A tryptophan on a strand of the target, a DUF1905 domain-containing protein from an Actinomycetota bacterium, joins several phenylalanines to give this site a strongly aromatic character. The binder is a nanobody, and residues are numbered sequentially along each chain, without an antibody scheme.

Target sequence: MEFQFQARIFEWRGPAPFYFVALPDDVATFVASMANQLTYGWGVIPVSATIGKTTFTTSMFPREGGYLLGLKATVRSTENLKQGDDIEVKLALNM

Starting nanobody: EVQLVESGGGVVQPGGSLRLSCVASRIPVSIGFMAWYRQTPGNQRDWLATINIFGEIYYADSVKGRFTVSRDNAKNTVYLQMNSLRPEDTALYYCRDFWRDYWGQGTLVTVSS

Here is the predicted structure of the unmutated complex.
Amino acid sequence: MEFQFQARIFEWRGPAPFYFVALPDDVATFVASMANQLTYGWGVIPVSATIGKTTFTTSMFPREGGYLLGLKATVRSTENLKQGDDIEVKLALNM
Amino acid sequence: EVQLVESGGGVVQPGGSLRLSCVASRIPVSIGFMAWYRQTPGNQRDWLATINIFGEIYYADSVKGRFTVSRDNAKNTVYLQMNSLRPEDTALYYCRDFWRDYWGQGTLVTVSS
Repeated sequence: MEFQFQARIFEWRGPAPFYFVALPDDVATFVASMANQLTYGWGVIPVSATIGKTTFTTSMFPREGGYLLGLKATVRSTENLKQGDDIEVKLALNM
Repeated sequence: EVQLVESGGGVVQPGGSLRLSCVASRIPVSIGFMAWYRQTPGNQRDWLATINIFGEIYYADSVKGRFTVSRDNAKNTVYLQMNSLRPEDTALYYCRDFWRDYWGQGTLVTVSS
């Protein structure tokens, strides 16, 4: 199962920074409908994502009625991704 | 609910080493947001280190080069290896899932002669 969408990168700060994009509402709604099959626990869902030329594994985190997709530092460095960038994301759900 | 249990604290001489463990329940540590903190009496908990969902590790300046975080997915455990310990490292050490704000009960480390 694959999706493709545009999203904007933002920073979330706990004690250390993390970088996310939010899933569009229609994609988030589909993911939520499948969450019991997909989740690793506490609603967290492992996925494969592709940005630019780089494919990587990551997790989606439920937040405020939607999902946030985490962005690895190595991917951000390789694809020169910064906070505030608009990017195209392909998701593959591991069903 | 998430449950975190720290262990491995004890009494050690200056210059010594300890390895702390944080065993998690009901969340795989491989997709958790795990951090180590410590607290001395009368003070706020100080952040020491974080390991994120990607295995990316960040340290507070005060412990860089002396402390190392790792995790073992098979044991659902995060570790804090503490080397070159000093008396000022004496504290109650906590692990935390900071996405959901769960804390362990802590393990005591005492560094003294």

The structures here are computed, and each verdict comes from a predicted assessment of the interface, with no affinity measured.

That tryptophan is the target's Trp12. With Phe18, Phe20 and Phe61, it forms a patch met by the binder's Phe33 in CDR1 and Phe98 and Trp99 in CDR3. CDR1 also reaches the target loop carrying Tyr40, Trp42 and Val44, while CDR2 lies along the target's Gly70 to Ala73. Each candidate is built from, and compared with, the best design so far, called the reference.

## Candidate 1: positions 58 and 98

Tyr58→Ser + Phe98→Tyr is favored by the calculation. In CDR2, the small serine gives up most of the old ring's contact with target Ala16. In CDR3, Tyr98 stays against target Trp12, Gly14 and Pro15 but leaves Phe18, which the binder's Ile53 and Phe54 now reach. A hydroxyl may suit the edge of the aromatic patch, though neither substitution can be credited alone. Both enter the reference.

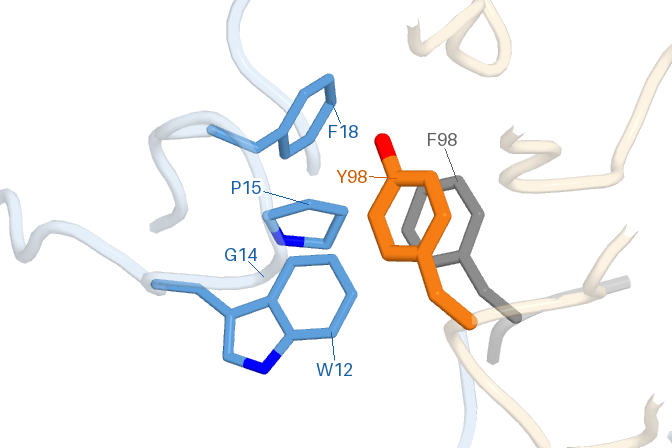
Phe98→Tyr, with the old side chain in gray, the new one in orange, and target Trp12, Gly14, Pro15 and Phe18 in blue. The close-ups each come from a single predicted structure, whose polar contacts are dashed; the description keeps to bonds found in a majority of the models.

## Candidate 2: positions 26 and 33

Arg26→His + Phe33→Trp scores far below the reference. His26 preserves the backbone hydrogen bond to target Trp42. Trp33 keeps the phenylalanine's target partners, Trp12, Phe18 and Phe61, and adds Phe20, so lost contacts do not explain the result. The larger ring may fit awkwardly, or the arginine may matter in a way the contacts miss.

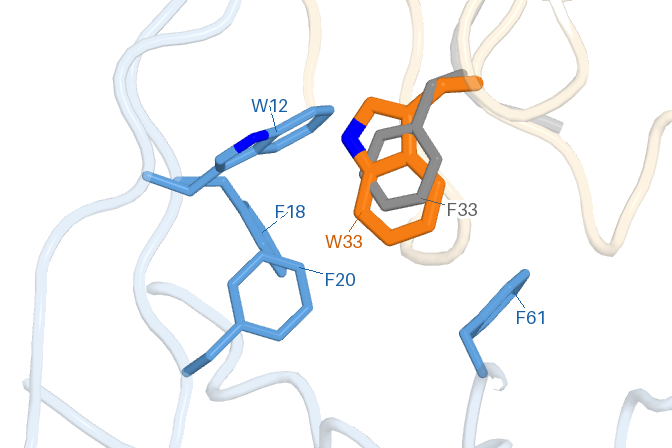
Phe33→Trp among target Trp12, Phe18, Phe20 and Phe61.

## Candidate 3: positions 31 and 32

Ile31→Leu + Gly32→Ser is predicted to be beneficial. Leu31 retains the isoleucine's contacts with target Tyr40 and Val44 and also reaches Trp42. Leucine branches farther from the backbone, which may suit this hydrophobic loop. Position 32 has no lasting target contact before or after, although serine could make CDR1 less flexible. The two substitutions are carried forward together.

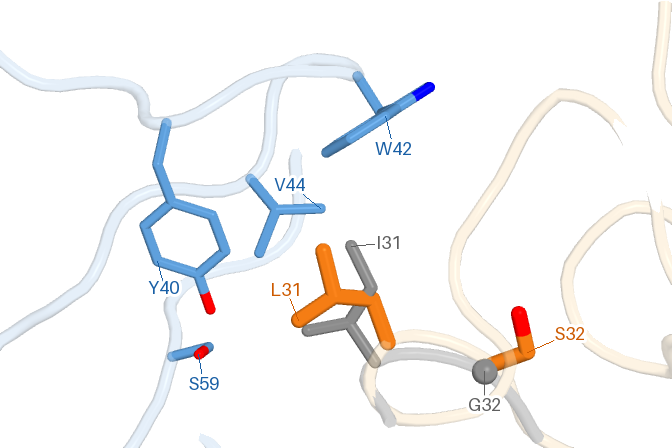
Ile31→Leu + Gly32→Ser near target Tyr40, Trp42, Val44 and Ser59.

## Candidate 4: positions 33 and 56

With Phe33→Leu + Glu56→Met, the nanobody is much less likely to bind, by the model. It cannot be placed reliably on the target, so there are no new contacts to read. In the reference, Phe33 meets the aromatic patch and Glu56 in CDR2 hydrogen-bonds to the backbone of target Ala73. Losing the flat ring, the carboxylate or both could be responsible.

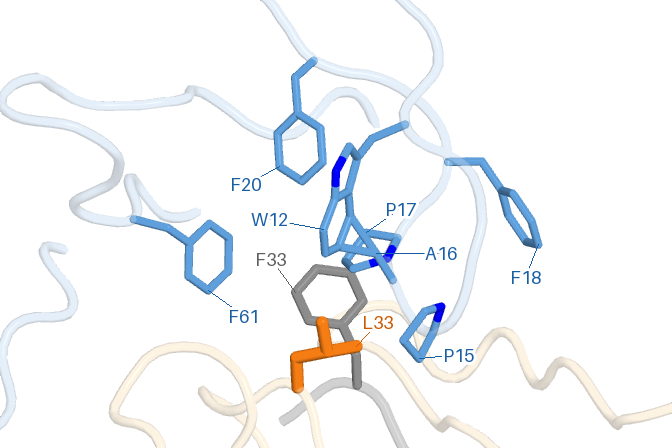
Phe33→Leu, shown with target residues including Trp12, Phe18, Phe20 and Phe61.

## Candidate 5: positions 56 and 98

The calculation strongly disfavors Glu56→Tyr + Tyr98→Phe. Again, no trustworthy arrangement of the complex emerges. The pair removes the glutamate that bonds to target Ala73 and the hydroxyl of the ring beside target Trp12. Since Phe98 sits in a defined interface in the starting design, position 56 is a plausible suspect, but its effect is not isolated.

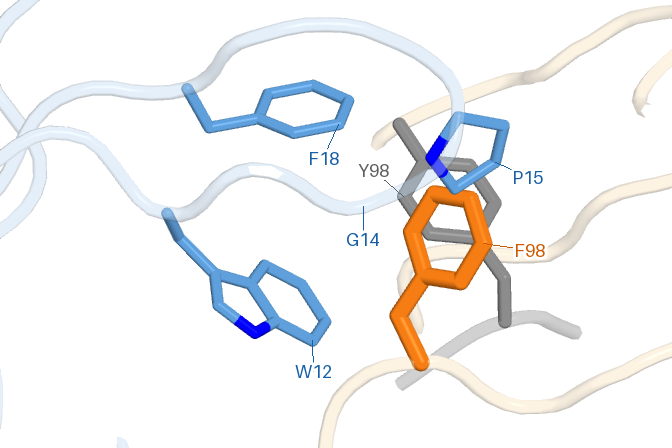
Tyr98→Phe with target Trp12, Gly14, Pro15 and Phe18.

## Candidate 6: positions 31 and 100

Leu31→Phe + Arg100→Ser is predicted to be highly deleterious. Phe31 keeps target Tyr40 and Val44 but trades Trp42 for Phe61, and the binder's Arg26 loses its backbone hydrogen bond to that same tryptophan. This suggests that the ring shifts CDR1 along the loop. In CDR3, Arg100 only grazes target Val44 and Phe61, and serine makes no persistent contact.

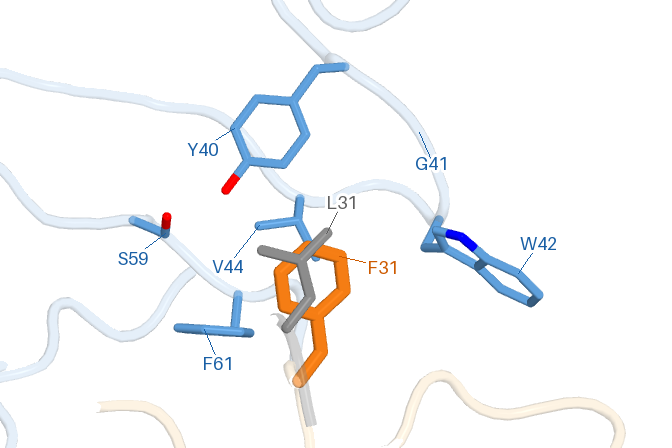
Leu31→Phe beside target residues including Tyr40, Trp42, Val44 and Phe61.

## Candidate 7: positions 31 and 54

Leu31→Tyr + Phe54→Leu scores far below the reference. Once more, a ring at position 31 coincides with the loss of both its contact and binder Arg26's hydrogen bond with target Trp42. In CDR2, Phe54 spans target Phe18, Thr58, Gly70, Leu71 and Lys72. Leucine picks up target Phe61 but lets go of Thr58 and Leu71, perhaps because it cannot cover this surface as a flat ring does.

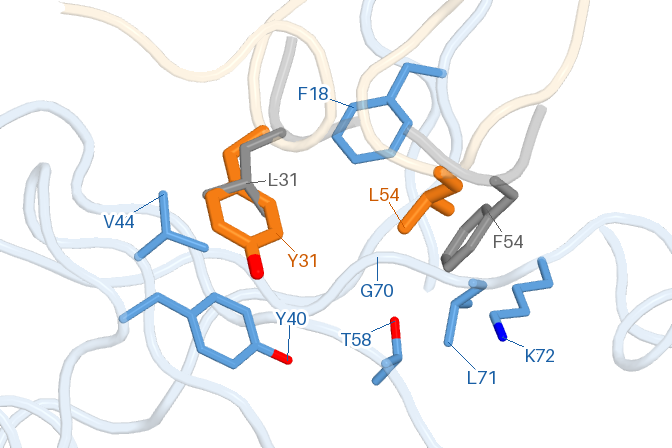
Leu31→Tyr + Phe54→Leu with target Phe18, Tyr40, Val44, Thr58 and Gly70 to Lys72.

## Candidate 8: positions 54 and 98

By the model, Phe54→His + Tyr98→Phe makes binding much less likely. His54 keeps most of the old contacts, with a hydrogen bond to target Thr58 replacing the packing there. Phe98 touches the same target residues as tyrosine. Such small differences explain little, though histidine may be too polar here, or the tyrosine hydroxyl may matter indirectly.

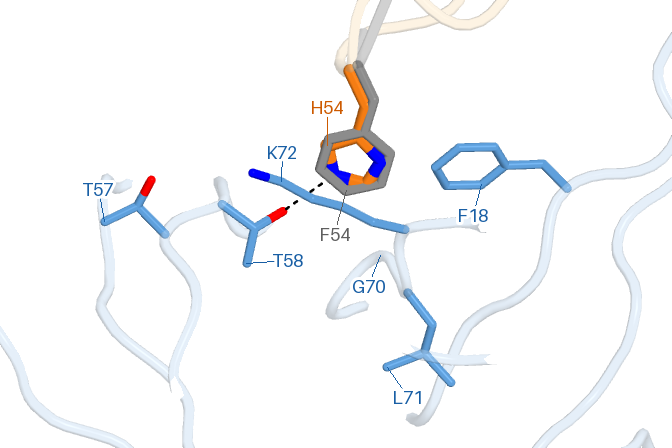
Phe54→His near target Phe18, Thr57, Thr58 and Gly70 to Lys72.

## Candidate 9: positions 56 and 98

Glu56→Asp + Tyr98→Ile is heavily disfavored by the calculation. The shorter Asp56 still hydrogen-bonds to the backbone of target Ala73 but no longer rests against that residue. Ile98 holds target Trp12 while losing Gly14 and Pro15, and the binder's Thr50, Ile53 and Phe54 also shed contacts. Both replacements seem to lack the reach of the originals.

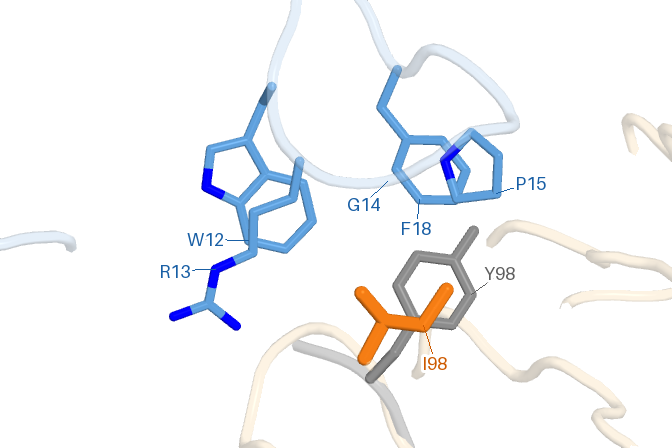
Tyr98→Ile with target Trp12 to Pro15 and Phe18.

## Candidate 10: positions 33 and 35

Phe33→Val + Ala35→Phe is predicted to be severely deleterious. The model finds no dependable placement, so any explanation rests on the reference. Valine takes away the ring facing target Trp12, Phe18 and Phe61. Ala35 only brushes target Pro15, and there may be no room for a phenylalanine in its place.

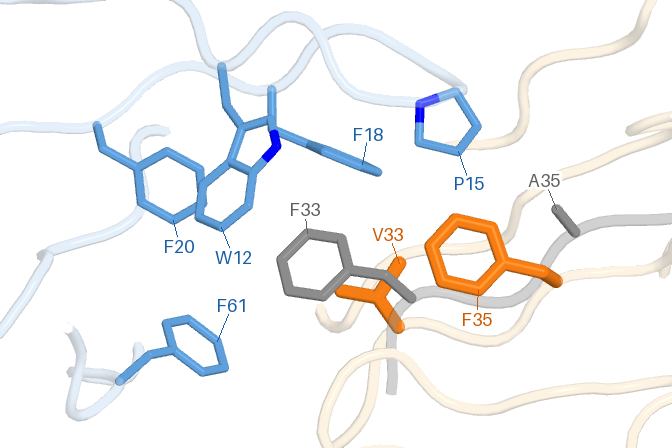
Phe33→Val + Ala35→Phe with target Trp12, Pro15, Phe18, Phe20 and Phe61.

## Candidate 11: positions 54 and 58

The candidate carrying Phe54→Tyr + Ser58→Gly scores far below the reference. Tyr54 gains a hydrogen bond to target Thr58 but loses target Phe18 and Leu71. As with histidine, the new bond may be poor compensation for a nonpolar fit. The binder's position 58 remains in marginal contact with target Ala16, though glycine could loosen the backbone.

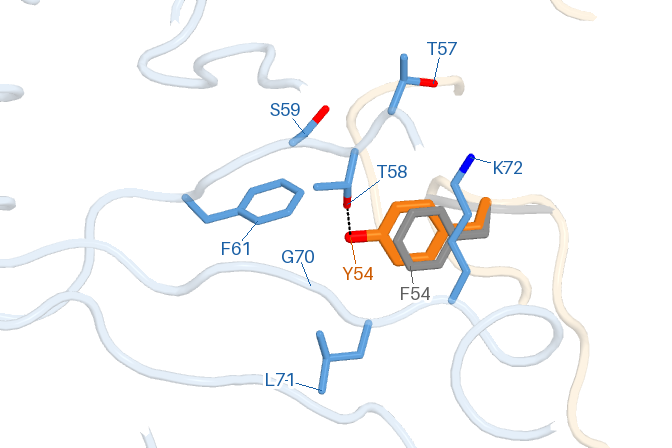
Phe54→Tyr beside target Thr57 to Ser59, Phe61 and Gly70 to Lys72.

## Candidate 12: positions 56 and 98

Glu56→Trp + Tyr98→Thr leaves the nanobody far less likely to bind, by the model. Trp56 lies against target Ala73 without the glutamate's hydrogen bond. Thr98 bonds to the backbone of target Gly14 but gives up Trp12 and Pro15. One position thus loses a polar anchor and the other a broad ring surface, and either loss could be costly.

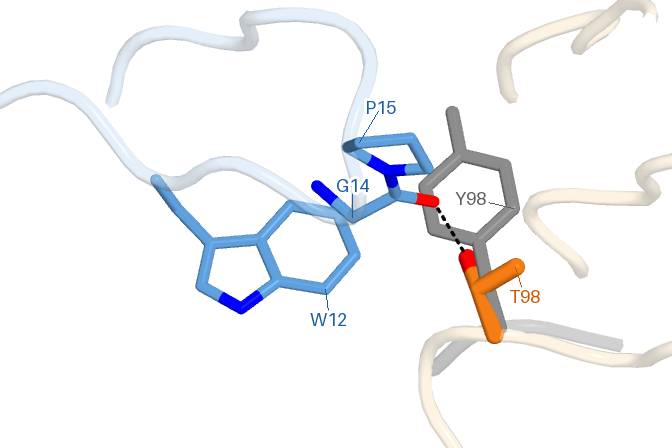
Tyr98→Thr next to target Trp12, Gly14 and Pro15.

## Candidate 13: positions 50 and 58

Thr50→Ser + Ser58→Thr is disfavored by the calculation, though less severely than the preceding candidate. In effect, a methyl group moves within CDR2. Position 50 goes from close to glancing contact with target Pro15 and Ala16, while the binder's new Thr58 settles against that alanine. The gain apparently does not repay the loss.

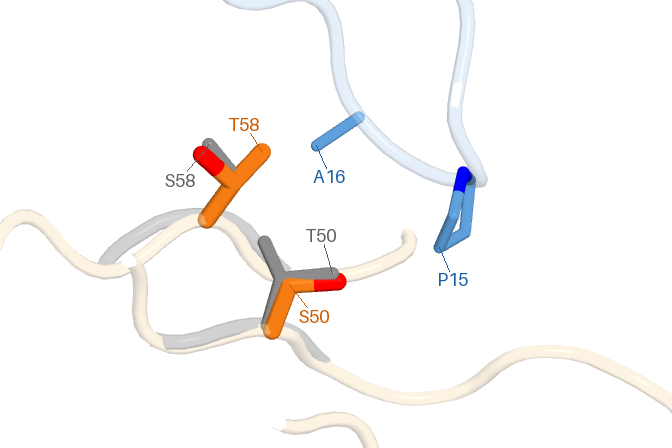
Thr50→Ser + Ser58→Thr facing target Pro15 and Ala16.

## Candidate 14: positions 52 and 54

A strongly deleterious effect is predicted for Asn52→Trp + Phe54→Trp. Trp52 touches target Phe18, as asparagine does, but Trp54 retains only target Lys72 from the phenylalanine's broad footprint. The binder's Thr50 also loses target Pro15 and Ala16, and its Phe33 loses target Trp12. Such bulky neighbors probably crowd CDR2 out of position.

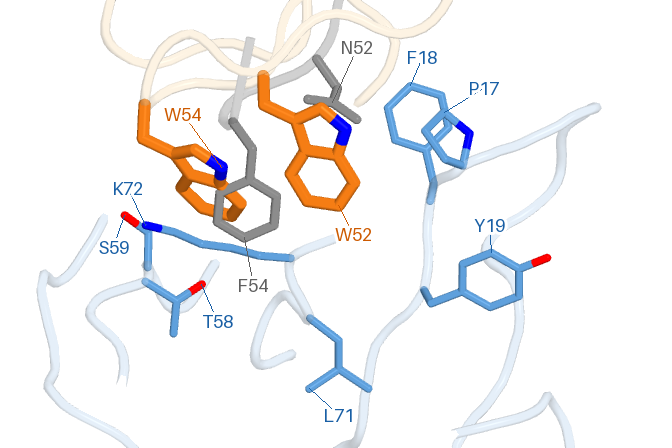
Asn52→Trp + Phe54→Trp with target residues including Phe18, Thr58, Leu71 and Lys72.

## Candidate 15: positions 30 and 58

Ser30→Asn + Ser58→Asp is predicted to be roughly neutral. Position 30 in CDR1 has no stable contact with either side chain, and Asp58 makes fuller contact with target Ala16 than serine does. Both positions appear peripheral, although opposing effects could cancel. The reference is unchanged.

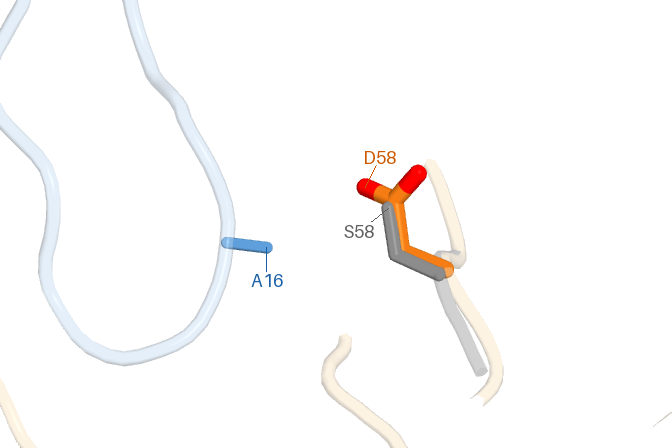
Ser58→Asp beside target Ala16.

## Candidate 16: positions 26 and 99

Arg26→Tyr + Trp99→Ile scores far below the reference. Tyr26 preserves the backbone hydrogen bond to target Trp42, so the visible change lies mainly in CDR3. Trp99 spreads across target Trp12, Phe20, Phe61 and Arg63, whereas isoleucine keeps only the Trp12 packing and makes a backbone hydrogen bond to Arg63. Lost aromatic coverage is a likely cause, though position 26 may contribute.

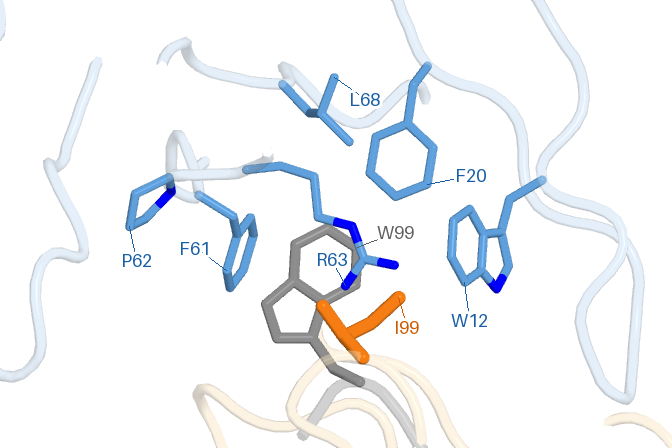
Trp99→Ile among target Trp12, Phe20, Phe61 to Arg63 and Leu68.

## Candidate 17: positions 98 and 100

The calculation sharply disfavors Tyr98→Ala + Arg100→Glu. Ala98 retains target Pro15 but cannot reach Trp12 or Gly14. Glu100 reverses the charge and loses the arginine's faint contact with target Val44 and Phe61. The result agrees with the other nonaromatic replacements at position 98, although each comes with a second substitution.

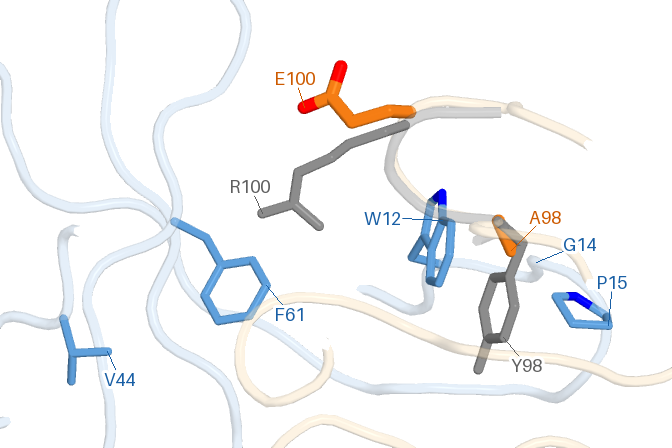
Tyr98→Ala + Arg100→Glu with target Trp12, Gly14, Pro15, Val44 and Phe61.

## What the predictions favor

The best design is candidate 3, which carries Ile31→Leu + Gly32→Ser + Tyr58→Ser + Phe98→Tyr relative to the start. It scores far above the starting nanobody, and its interface is predicted with confidence.

Final nanobody: EVQLVESGGGVVQPGGSLRLSCVASRIPVSLSFMAWYRQTPGNQRDWLATINIFGEISYADSVKGRFTVSRDNAKNTVYLQMNSLRPEDTALYYCRDYWRDYWGQGTLVTVSS

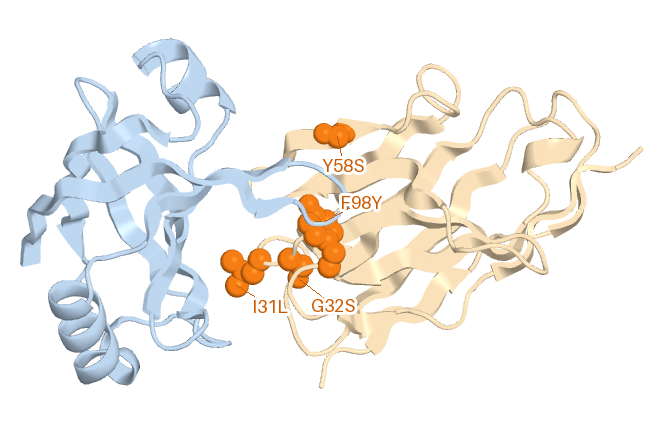
The whole final complex, with the target in pale blue, the binder in pale orange and the side chains that differ from the start as orange spheres.

Because substitutions come in pairs, preferences at single positions are inferences. The predictions favor an aromatic core on the binder: Phe33 and Trp99 over the target's Trp12 and Phe61 patch, Tyr98 against target Trp12, Gly14 and Pro15, and Phe54 bridging target Phe18, Thr58 and Gly70 to Lys72.

Around that core, they favor an aliphatic Leu31 at the target's Trp42 loop, supported by the binder's Ile27, Pro28 and the backbone hydrogen bond from Arg26. In CDR2, they favor Thr50, with its methyl group, against target Pro15 and Ala16, and Glu56, long enough both to touch target Ala73 and to bond to its backbone. Binder positions 30 and 58 appear more tolerant of small polar residues.

The changes to avoid, by the model, are rings at binder position 31, resized side chains at 33 and 54, polar rings at 54, and nonaromatic residues at 98 and 99. On this target, candidates that gain a hydrogen bond while giving up aromatic packing are consistently predicted to fare worse.